The target was the HMA domain of the disease resistance protein Pik-1 from Oryza sativa subsp. japonica.

Target sequence: MQKIVFKIPMVDDKSRTKAMSLVASTVGVHSVAIAGDLRDEVVVVGDGIDSINLVSALRKKVGHAELLQV

Starting antibody Fv, with VH and VL each numbered sequentially: VH: QVQLVQSGAEVKKPGASVKVSCKAFGYTFTDFLMHWVRQAPGQGLEWVGWIAPLVGVTRYAQKFQGRVTMTRDTSISTAYMELSRLRSDDTAVYYCARLNVDDSPSLDSWGQGTMVTVSS VL: DIQMTQSPSSVSASVGDRVTIACQASQYINNFLNWYQQRPGKAPQLLIYAASSLQSGVPSRFSGSGSGTDFTLTINSLQPEDFATYYCQQGNSLPLTFGGGTKLEIK

Computed backbone of the complex, before any changes:
């Protein structure tokens, strides 16, 4: 099982919603939460997640995204 | 303080539906998954599914697929679970529980439970 | 699905005793194992997450150990409030699955 943390700098309500929608619907994702003091992190737990492709999809659909932890 | 408050007990006949509510207090409702877990009288715990309240995405245990619907109203921080075509073996206490993922996924806060009784 | 086998199903013990409860997963779950306490008529409460980490507010007489497939909950110096049912739960895969429970009764 993997735990992955993405940071989405300068997140707003719209981008947070887009990020959650993408992550919660991704194959292999079992759990997701919003985290960080600025609610700018997405914590993802699952199995068989392609973190590189997920980062790419987040960047394309949401904008800035940083992979903080794999 | 995190608190989950559930709707009151329900008595239903076989074939009916029930909708249980779970109102969240003390945290940002849309940041965490809400899980539903049930417990038949004198029995163990059984996972029903989860909803991501921010976006409404759901995952259900296979045995409930097609009979359960999880929804939410973010304006009042409330999650709902509806179970249809009730049978006597659906008699159980239904719990909502918040999933925390800080260190490891865990159900760190539970509602008080809603007893659903299905009888003729 | 991952099956969680819990033993014993019940145990009778006295205040001050040390009790050990076992939980076995049918597949490797690393340390994604949680323990819950359920007092009669109440909702479950999280005691231990990640196999060995104590939830905030849980007394230090509770401890968890194990990894992989074999896990143990230990309660040192039982107190009257510890007489309850204990459940393990794997968080490695969906569906989430629970052990069958261990009822701890006063002797």
């Amino acid at each position: 099982m993997q735990k992955i943390v993405f940071k989405i700098p300068m997140v707003d309500d719209k981008s947070r919603t887009k990020a959650m929608s993408l992550v919660a619907s991704t194959v292999g994702v079992h759990s997701v939460a919003i985290a960080g003091d600025l609610r700018d992190e997405v914590v993802v737990v699952g199995d068989g997640i392609d973190s590189i492709n997920l980062v790419s999809a987040l960047r394309k659909k949401v904008g800035h995204a940083e992979l903080l932890q794999v | 303080q995190v608190q989950l408050v559930q709707s009151g007990a329900e008595v239903k006949k076989p074939g009916a539906s029930v909708k249980v509510s779970c109102k969240a207090f003390g945290y940002t409702f849309t940041d965490f998954l809400m899980h539903w877990v049930r417990q038949a009288p004198g029995q163990g715990l059984e996972w029903v599914g989860w909803i991501a309240p921010l976006v409404g995405v759901t995952r259900y245990a296979q045995k409930f697929q097609g009979r359960v619907t999880m929804t939410r109203d973010t304006s009042i921080s409330t999650a709902y679970m509806e179970l249809s075509r009730l049978r006597s073996d659906d008699t159980a206490v239904y719990y909502c529980a918040r999933l925390n993922v800080d260190d490891s996924p865990s159900l760190d806060s539970w509602g008080q439970g809603t007893m659903v009784t299905v009888s003729s | 699905d991952i099956q969680m086998t819990q033993s014993p199903s019940s145990v009778s013990a006295s205040v001050g005793d040390r009790v050990t409860i076992a939980c076995q997963a049918s597949q490797y779950i690393n340390n994604f194992l949680n323990w819950y306490q359920q007092r009669p008529g109440k909702a479950p409460q999280l005691l231990i997450y990640a196999a060995s980490s104590l939830q905030s507010g849980v007394p230090s007489r509770f401890s968890g150990s194990g990894s992989g497939t074999d896990f143990t909950l230990t309660i040192n110096s039982l107190q009257p409030e510890d007489f309850a049912t204990y459940y393990c739960q794997q968080g490695n895969s969906l569906p989430l699955t629970f052990g069958g429970g261990t009822k701890l009764e006063i002797k």

All structures and changes in binding described here were predicted, not measured.

The first mutant combined VH F32Y/V57F with VL F32Y/G91Y. In the starting design, VH Val57 rested against target Ala24 and VL Phe32 against target Met1, while VH Phe32 and VL Gly91 only grazed target Ala33 and Met1, respectively. By the model, this mutant was far less likely to bind, and the starting design remained the running best. It could not be placed reliably on the target. Crowding by the new rings at VH 57 or VL 91 was a possible cause, but neither was tested alone.

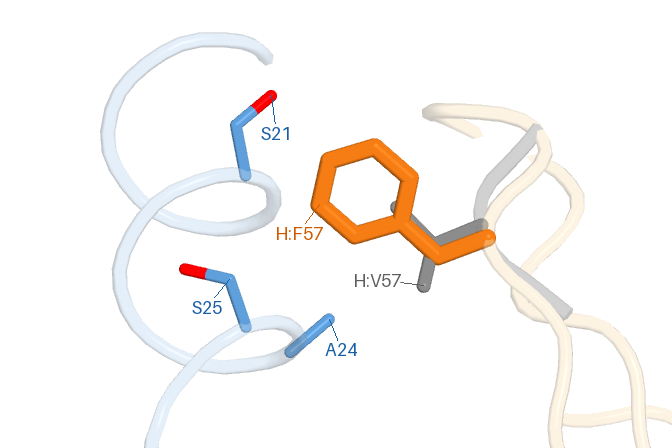
VH V57F beside target Ser21, Ala24 and Ser25, with the old side chain in gray, the new one in orange and target residues in blue. Only one of the repeated predictions is pictured each time, with dashes for its possible hydrogen bonds; a bond that most other predictions lack is treated as absent in the text.

VH F32Y/L33N/A52F was next paired with VL F32Y. VH Leu33 had lain against target Ser31 and Val32, VH Ala52 had made no steady contact, and the two phenylalanines sat as before. The set was predicted to boost binding and became the running best. VH Asn33 hydrogen-bonded to the backbone of target Val32, and VH Phe52 met target Met20, Val32 and Ile34. VL Tyr32 added a hydrogen bond to the backbone of target Met1, whereas VH Tyr32 stayed peripheral. Satisfying a strand backbone and covering the hydrophobic patch between helix and strand probably outweighed contacts lost by VH Leu54 and Leu99, although no single change could be credited.

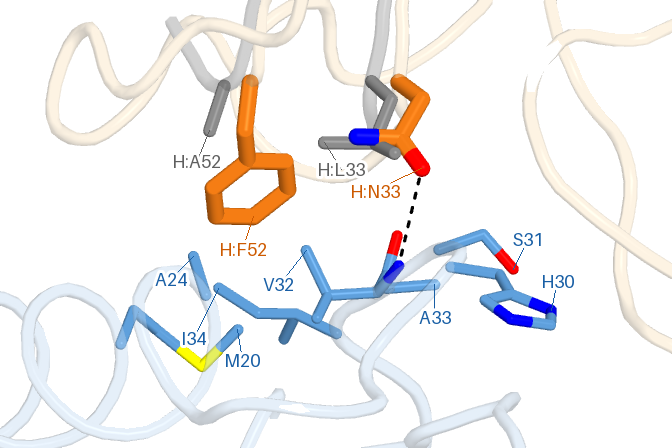
VH L33N/A52F with target Met20, Ala24 and His30 through Ile34.

In VH T28D/Y32W/N33L/L54E, the replaced residues included VH Asn33, with its bond to target Val32, and VH Leu54, which touched target Arg16 and Met20. VH Thr28 and Tyr32 had only brushed the target. Predicted binding diminished sharply, and the changes were dropped. VH Glu54 formed salt bridges with target Arg16 and Arg39, and VH Trp32 reached target Ala33, but the bond to target Val32 disappeared and VH Phe52 lost target Met20. The new charge pairs may have been poor compensation, since charged groups must shed water to pair.

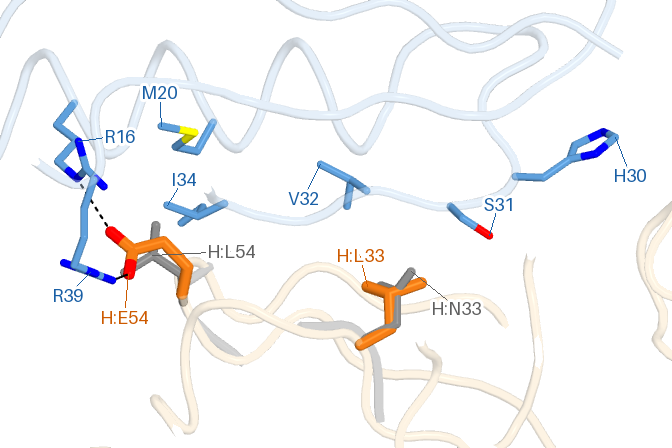
VH N33L/L54E among target Arg16, Met20, Ser31, Val32, Ile34 and Arg39.

The single change VH F52W enlarged the ring that lay against target Met20, Val32 and Ile34. This mutant was more likely to bind, by the model, and was carried forward. VH Trp52 kept those contacts and extended to target Ala24, while VH Leu54 shifted from target Arg16 to Ile34. The indole probably filled the nonpolar space between helix and strand more completely than the phenyl ring had.

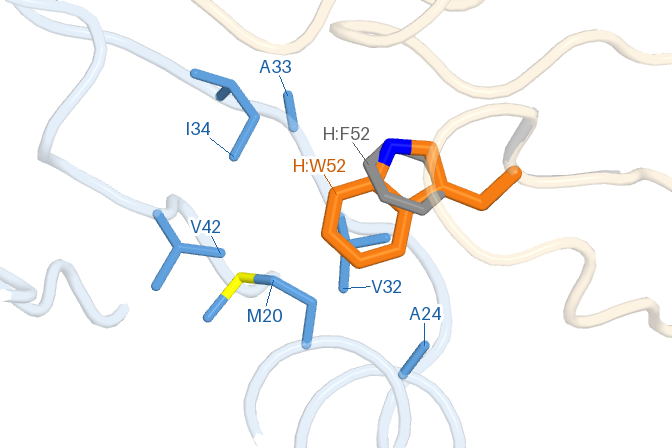
VH F52W with target Met20, Ala24, Val32, Ala33, Ile34 and Val42.

VH N33A removed the amide that touched target Ser31 and Val32 and bonded to the latter's backbone. The change was predicted to diminish binding greatly and was not kept. The alanine scarcely reached either residue, and nearby VH Trp50 lost both its hydrogen bond and its packing with target His30. This suggested that the asparagine helped hold the neighbouring part of the antibody against the strand, in addition to making its own bond.

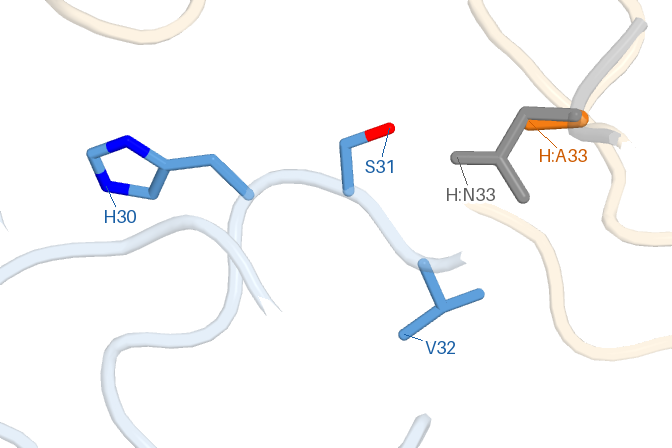
VH N33A next to target His30, Ser31 and Val32.

VH N33Y put an aromatic ring in place of the same asparagine, opposite target Ser31 and Val32. The model rated this mutant far less likely to bind than the running best and gave it no dependable binding geometry. Tyrosine can form hydrogen bonds, but its hydroxyl lies much farther from the main chain than the asparagine amide. Together with the alanine result, this pointed to a need for a polar group at the right distance.

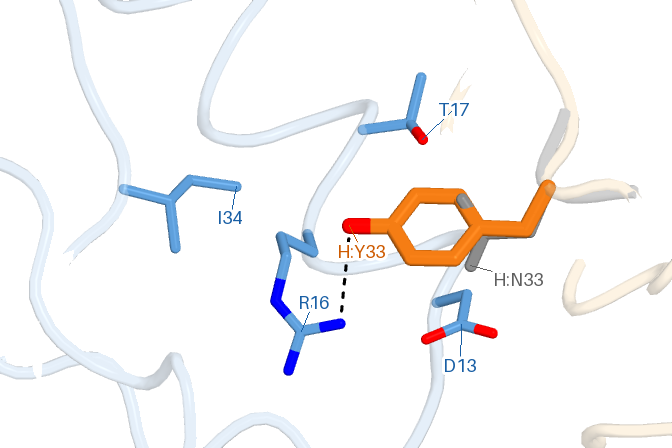
VH N33Y with target Asp13, Arg16, Thr17 and Ile34, the previous binder superposed on the mutant's pose.

With VH W52K, a flexible, positively charged side chain replaced the indole that covered target Met20, Ala24, Val32 and Ile34. Binding was predicted to diminish steeply, so the tryptophan stayed. The modelled complex was too uncertain for new contacts to be assigned. Lysine presumably offered too little nonpolar surface, and its charge would have had no acidic partner in this patch.

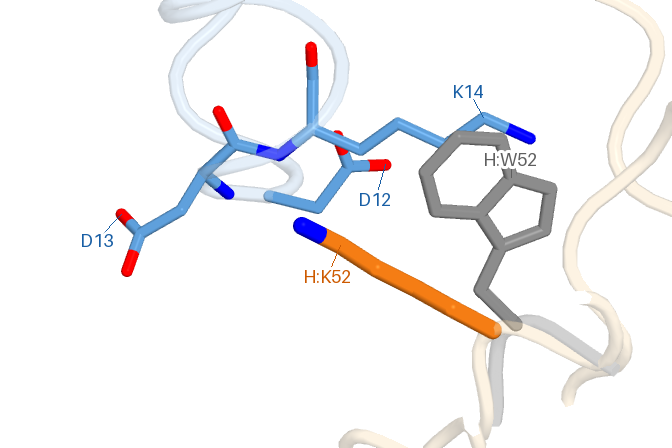
VH W52K with target Asp12, Asp13 and Lys14, the previous binder superposed on the mutant's pose.

Another mutant joined VH W52A/V57K to VL G91Y/L96Y. VH Trp52 had covered the hydrophobic patch, with VH Val57 beside it on target Ala24. VL Gly91 had been in marginal contact with target Met1, and VL Leu96 had no stable partner. The combination was much less likely to bind, by the model, and was set aside. No trustworthy arrangement emerged. Loss of the indole was a plausible contributor, but the starting design had docked with alanine there, so the other changes probably mattered too.

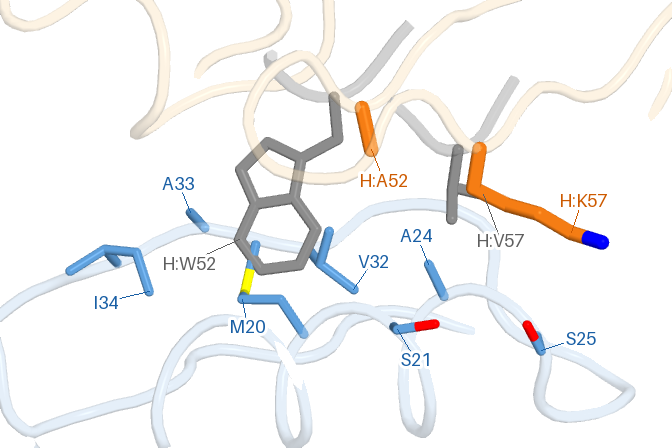
VH W52A/V57K near target Met20, Ser21, Ala24, Ser25, Val32 and Ile34.

VH V101W altered a CDR-H3 residue whose side chain sat on target Val43 and Val45 and whose backbone bonded to target Lys3. It was predicted to diminish binding by a wide margin, leaving the running best unchanged. The model could not settle on a placement. The indole was probably too large for the space between the loop and the face of the target's sheet.

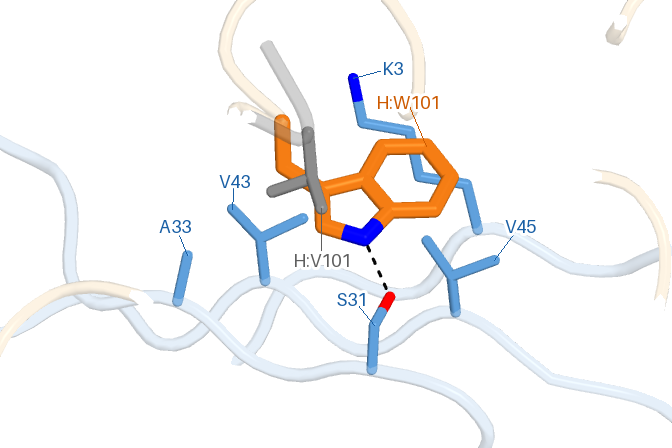
VH V101W with target Lys3, Ser31, Ala33, Val43 and Val45.

In CDR-H1, VH D31Q replaced an aspartate that formed a salt bridge with target Arg39, leaned on target Ile34 and shared a backbone-to-backbone hydrogen bond with that residue. By the model, the mutant was far less likely to bind, and the aspartate was retained. Its contacts could not be read with confidence. Glutamine is neutral and longer, so it would have given up the salt bridge and might also have disturbed the backbone pairing.

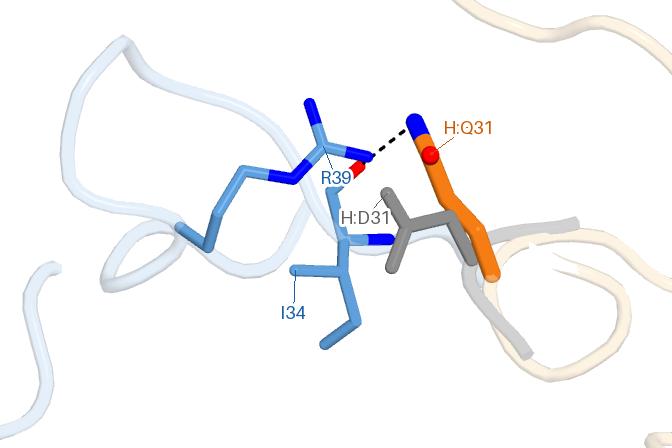
VH D31Q beside target Ile34 and Arg39.

VH V101I added one carbon to the valine that lay on target Val43 and Val45. The change was predicted to boost binding, and this mutant became the running best. VH Ile101 preserved those contacts and the backbone bond to target Lys3, and it also engaged target Ser31, Val32 and Ala33. A slightly longer side chain that was still branched and nonpolar appeared to span the neighbouring strands without the crowding suspected for tryptophan.

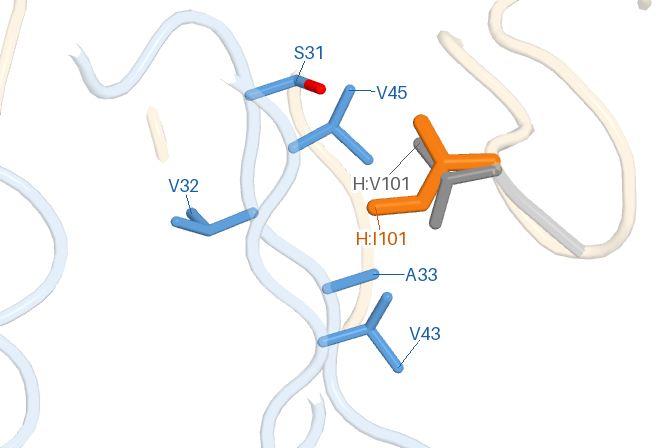
VH V101I with target Ser31, Val32, Ala33, Val43 and Val45.

VH Y32W/N33I/V55T/I101F involved all three VH binding loops. VH Tyr32 had skimmed target Ala33, VH Asn33 had bonded to target Val32, VH Val55 had met Thr17, Met20 and Ser21 of the target helix, and VH Ile101 had covered the sheet. Predicted binding was greatly diminished, and none of the changes was kept. With no reliable complex to inspect, the cause remained open. Isoleucine at VH 33 could not supply a side-chain hydrogen bond, and phenylalanine at VH 101 may have been too bulky.

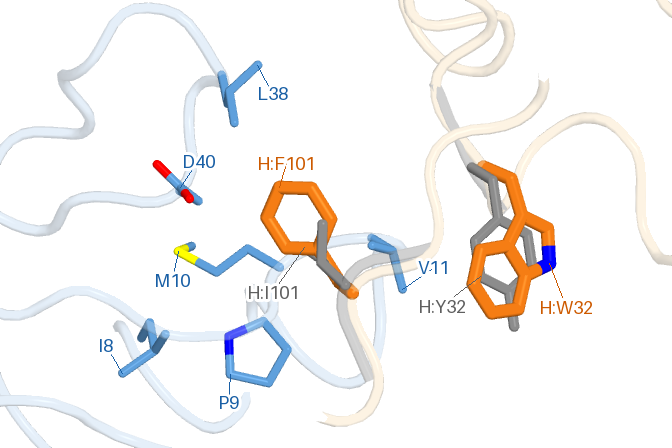
VH Y32W/I101F with target Ile8 through Val11, Leu38 and Asp40, the previous binder superposed on the mutant's pose.

The mutant VH W52N/V57I/I101V/D103P changed the tryptophan on the hydrophobic patch, the valine on target Ala24, the isoleucine on the sheet and an aspartate just within reach of target Lys3. The model judged it far less likely to bind, and the running best stood. VH Asn52 touched target Met20 and Ala24 but no longer Val32 or Ile34, and VH Asn33 traded its bond to target Val32 for one to Ser31. VH Ile57 spread along the helix to target Ser21 and Ser25, and a backbone bond to target Lys3 passed from VH 101 to VH Pro103. A looser hold on the strand probably outweighed these additions.

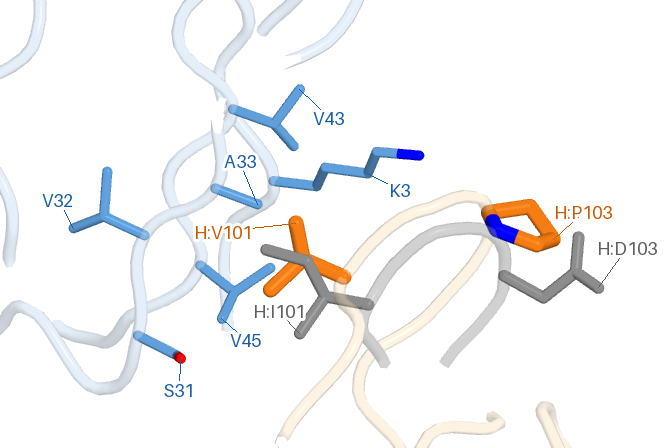
VH I101V/D103P with target Lys3, Ser31, Val32, Ala33, Val43 and Val45.

VH N33A/W52F/L54D was then combined with VL S93T. VH Asn33 had supplied the bond to target Val32, VH Trp52 and Leu54 had both touched target Met20 and Ile34, and VL Ser93 had grazed target His30. These changes were predicted to diminish binding severely and were discarded. The antibody's position was poorly defined. Alanine at VH 33 and phenylalanine at VH 52 had each fared worse than the current residue in single comparisons, and aspartate at VH 54 would have brought a charge close to nonpolar side chains.

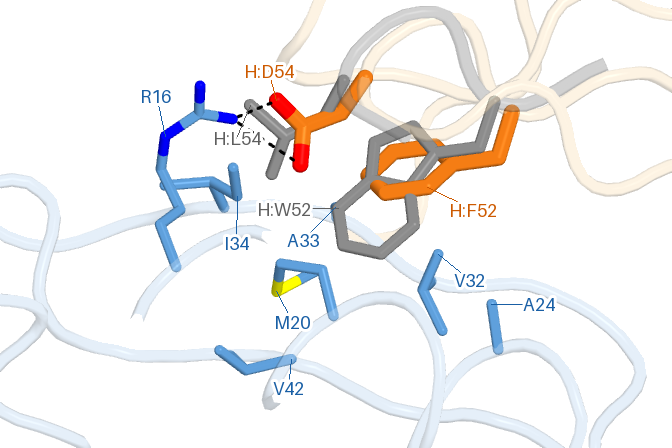
VH W52F/L54D near target Arg16, Met20, Ala24, Val32 and Ile34.

In CDR-L3, VL N92Y changed a residue that hydrogen-bonded through its backbone to target His30. The mutant was less likely to bind, by the model, and was not carried forward. VL Tyr92 kept the backbone bond and gained a contact with target Met1, so the contacts did not explain the decline.

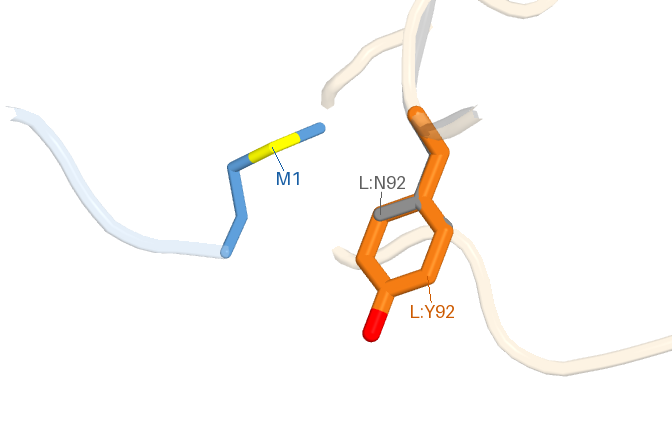
VL N92Y beside target Met1.

VL Y32I exchanged the ring resting on target Met1 for a branched aliphatic side chain. Predicted binding was essentially unchanged, and the running best kept its tyrosine. VL Ile32 still touched target Met1, while VH Asp103 gained a backbone bond to target Lys3. Nonpolar contact with the methionine seemed sufficient here, whether or not it came from a ring.

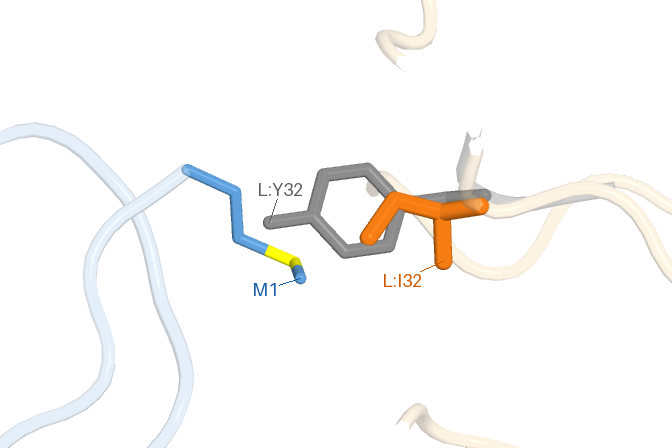
VL Y32I beside target Met1.

VH N33F/V57S/R59L/I101T replaced VH Asn33 and Arg59, which bonded to the target backbone at Val32 and Val29, respectively. It also replaced VH Val57 on target Ala24 and VH Ile101 on the sheet. By the model, binding became far less likely, and the mutant was dropped. No credible docking was obtained. The changes turned hydrogen-bond donors into hydrophobic residues and hydrophobic residues into polar ones, which probably mismatched several sites at once, although their shares could not be separated.

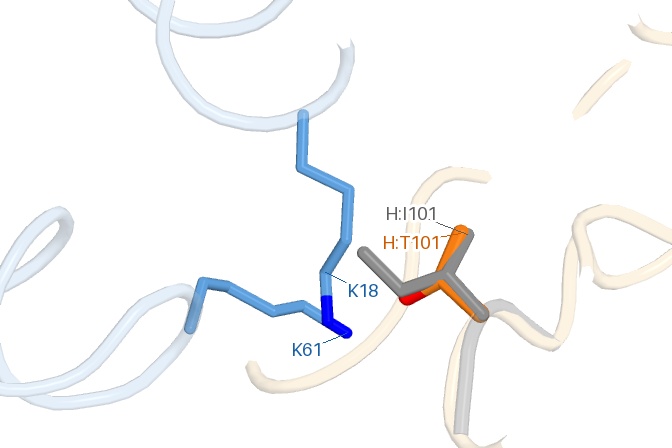
VH I101T with target Lys18 and Lys61, the previous binder superposed on the mutant's pose.

VH I101S placed a small polar residue where isoleucine had contacted target Ser31, Val32, Ala33, Val43 and Val45. It was predicted to diminish binding substantially, and the isoleucine remained. The serine made only glancing contact with the sheet and lost the backbone bond to target Lys3. Farther away, VH Arg59 lost its bond to target Val29. Alongside the valine and tryptophan results, this implied that the site favored a nonpolar side chain of intermediate size.

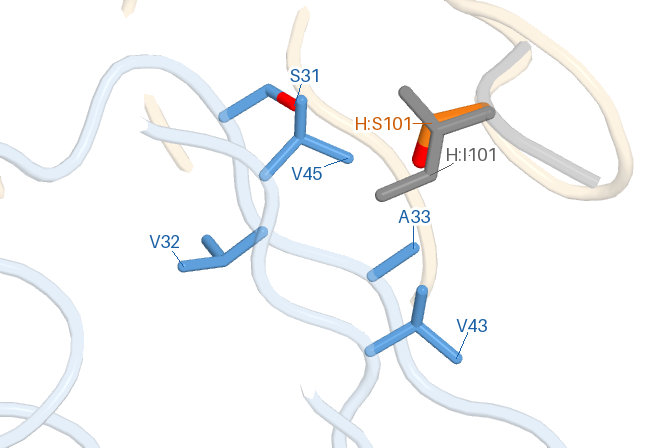
VH I101S with target Ser31, Val32, Ala33, Val43 and Val45.

VH V55T swapped a methyl group for a hydroxyl in the residue facing target Thr17, Met20 and Ser21. The model found this mutant about as likely to bind as the running best, which stayed in place. VH Thr55 retained target Met20 and Ser21 but not Thr17, and the bond from VH Arg59 to target Val29 was again absent. Threonine's similar shape probably preserved enough of the fit against this partly polar stretch of helix.

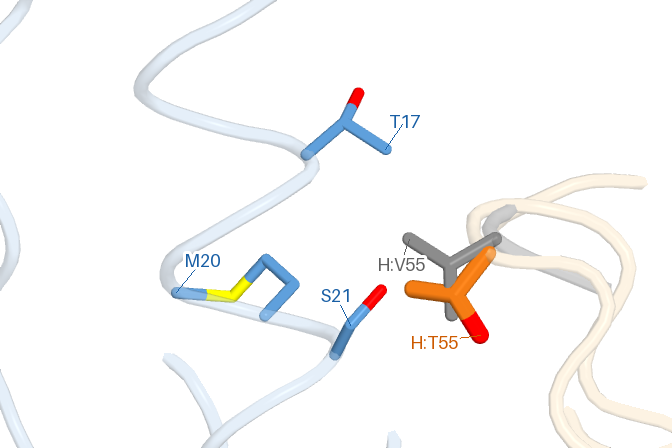
VH V55T next to target Thr17, Met20 and Ser21.

The best design overall carried VH F32Y/L33N/A52W/V101I and VL F32Y. By the model, it was far more likely to bind than the starting design, and its interface was predicted with confidence.

Final sequence: VH: QVQLVQSGAEVKKPGASVKVSCKAFGYTFTDYNMHWVRQAPGQGLEWVGWIWPLVGVTRYAQKFQGRVTMTRDTSISTAYMELSRLRSDDTAVYYCARLNIDDSPSLDSWGQGTMVTVSS VL: DIQMTQSPSSVSASVGDRVTIACQASQYINNYLNWYQQRPGKAPQLLIYAASSLQSGVPSRFSGSGSGTDFTLTINSLQPEDFATYYCQQGNSLPLTFGGGTKLEIK

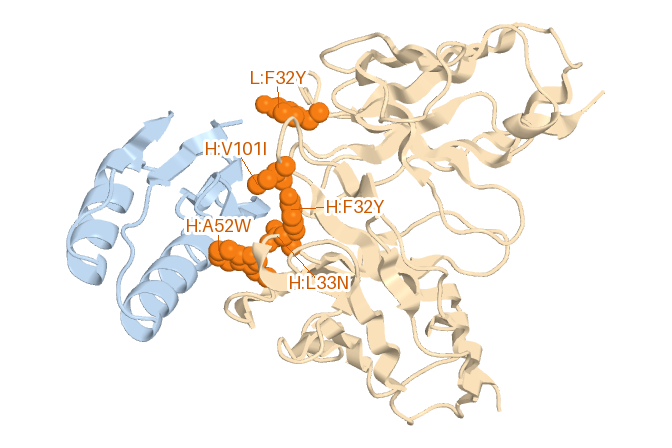
The whole final complex, with the target in pale blue, the binder in pale orange and the side chains that differ from the start as orange spheres.

Taken together, the predictions favored a binder that hydrogen-bonded along the target backbone from His30 to Ile34 and covered the nonpolar surfaces on either side. Single changes gave the clearest support to four positions. VH 52 did best with tryptophan, spanning target Met20, Ala24, Val32 and Ile34. VH 101 called for a medium, branched hydrophobic residue on the sheet, with isoleucine ahead of valine. VH 33 favored the short amide of asparagine, bonded to the backbone of target Val32, and VH 31 favored aspartate opposite target Arg39.

Around these, VH Trp50 and the backbone of VL Asn92 held target His30, and the CDR-H3 backbone held target Lys3. There was some latitude at VH 55, which accepted valine or threonine, and at VL 32, which accepted tyrosine or isoleucine. The predictions disfavored lysine at VH 52, a very large or a small polar residue at VH 101, truncation or an aromatic ring at VH 33, neutral glutamine at VH 31 and tyrosine at VL 92. Extra salt bridges or helix contacts did not rescue mutants that had loosened their modelled hold on the central strand.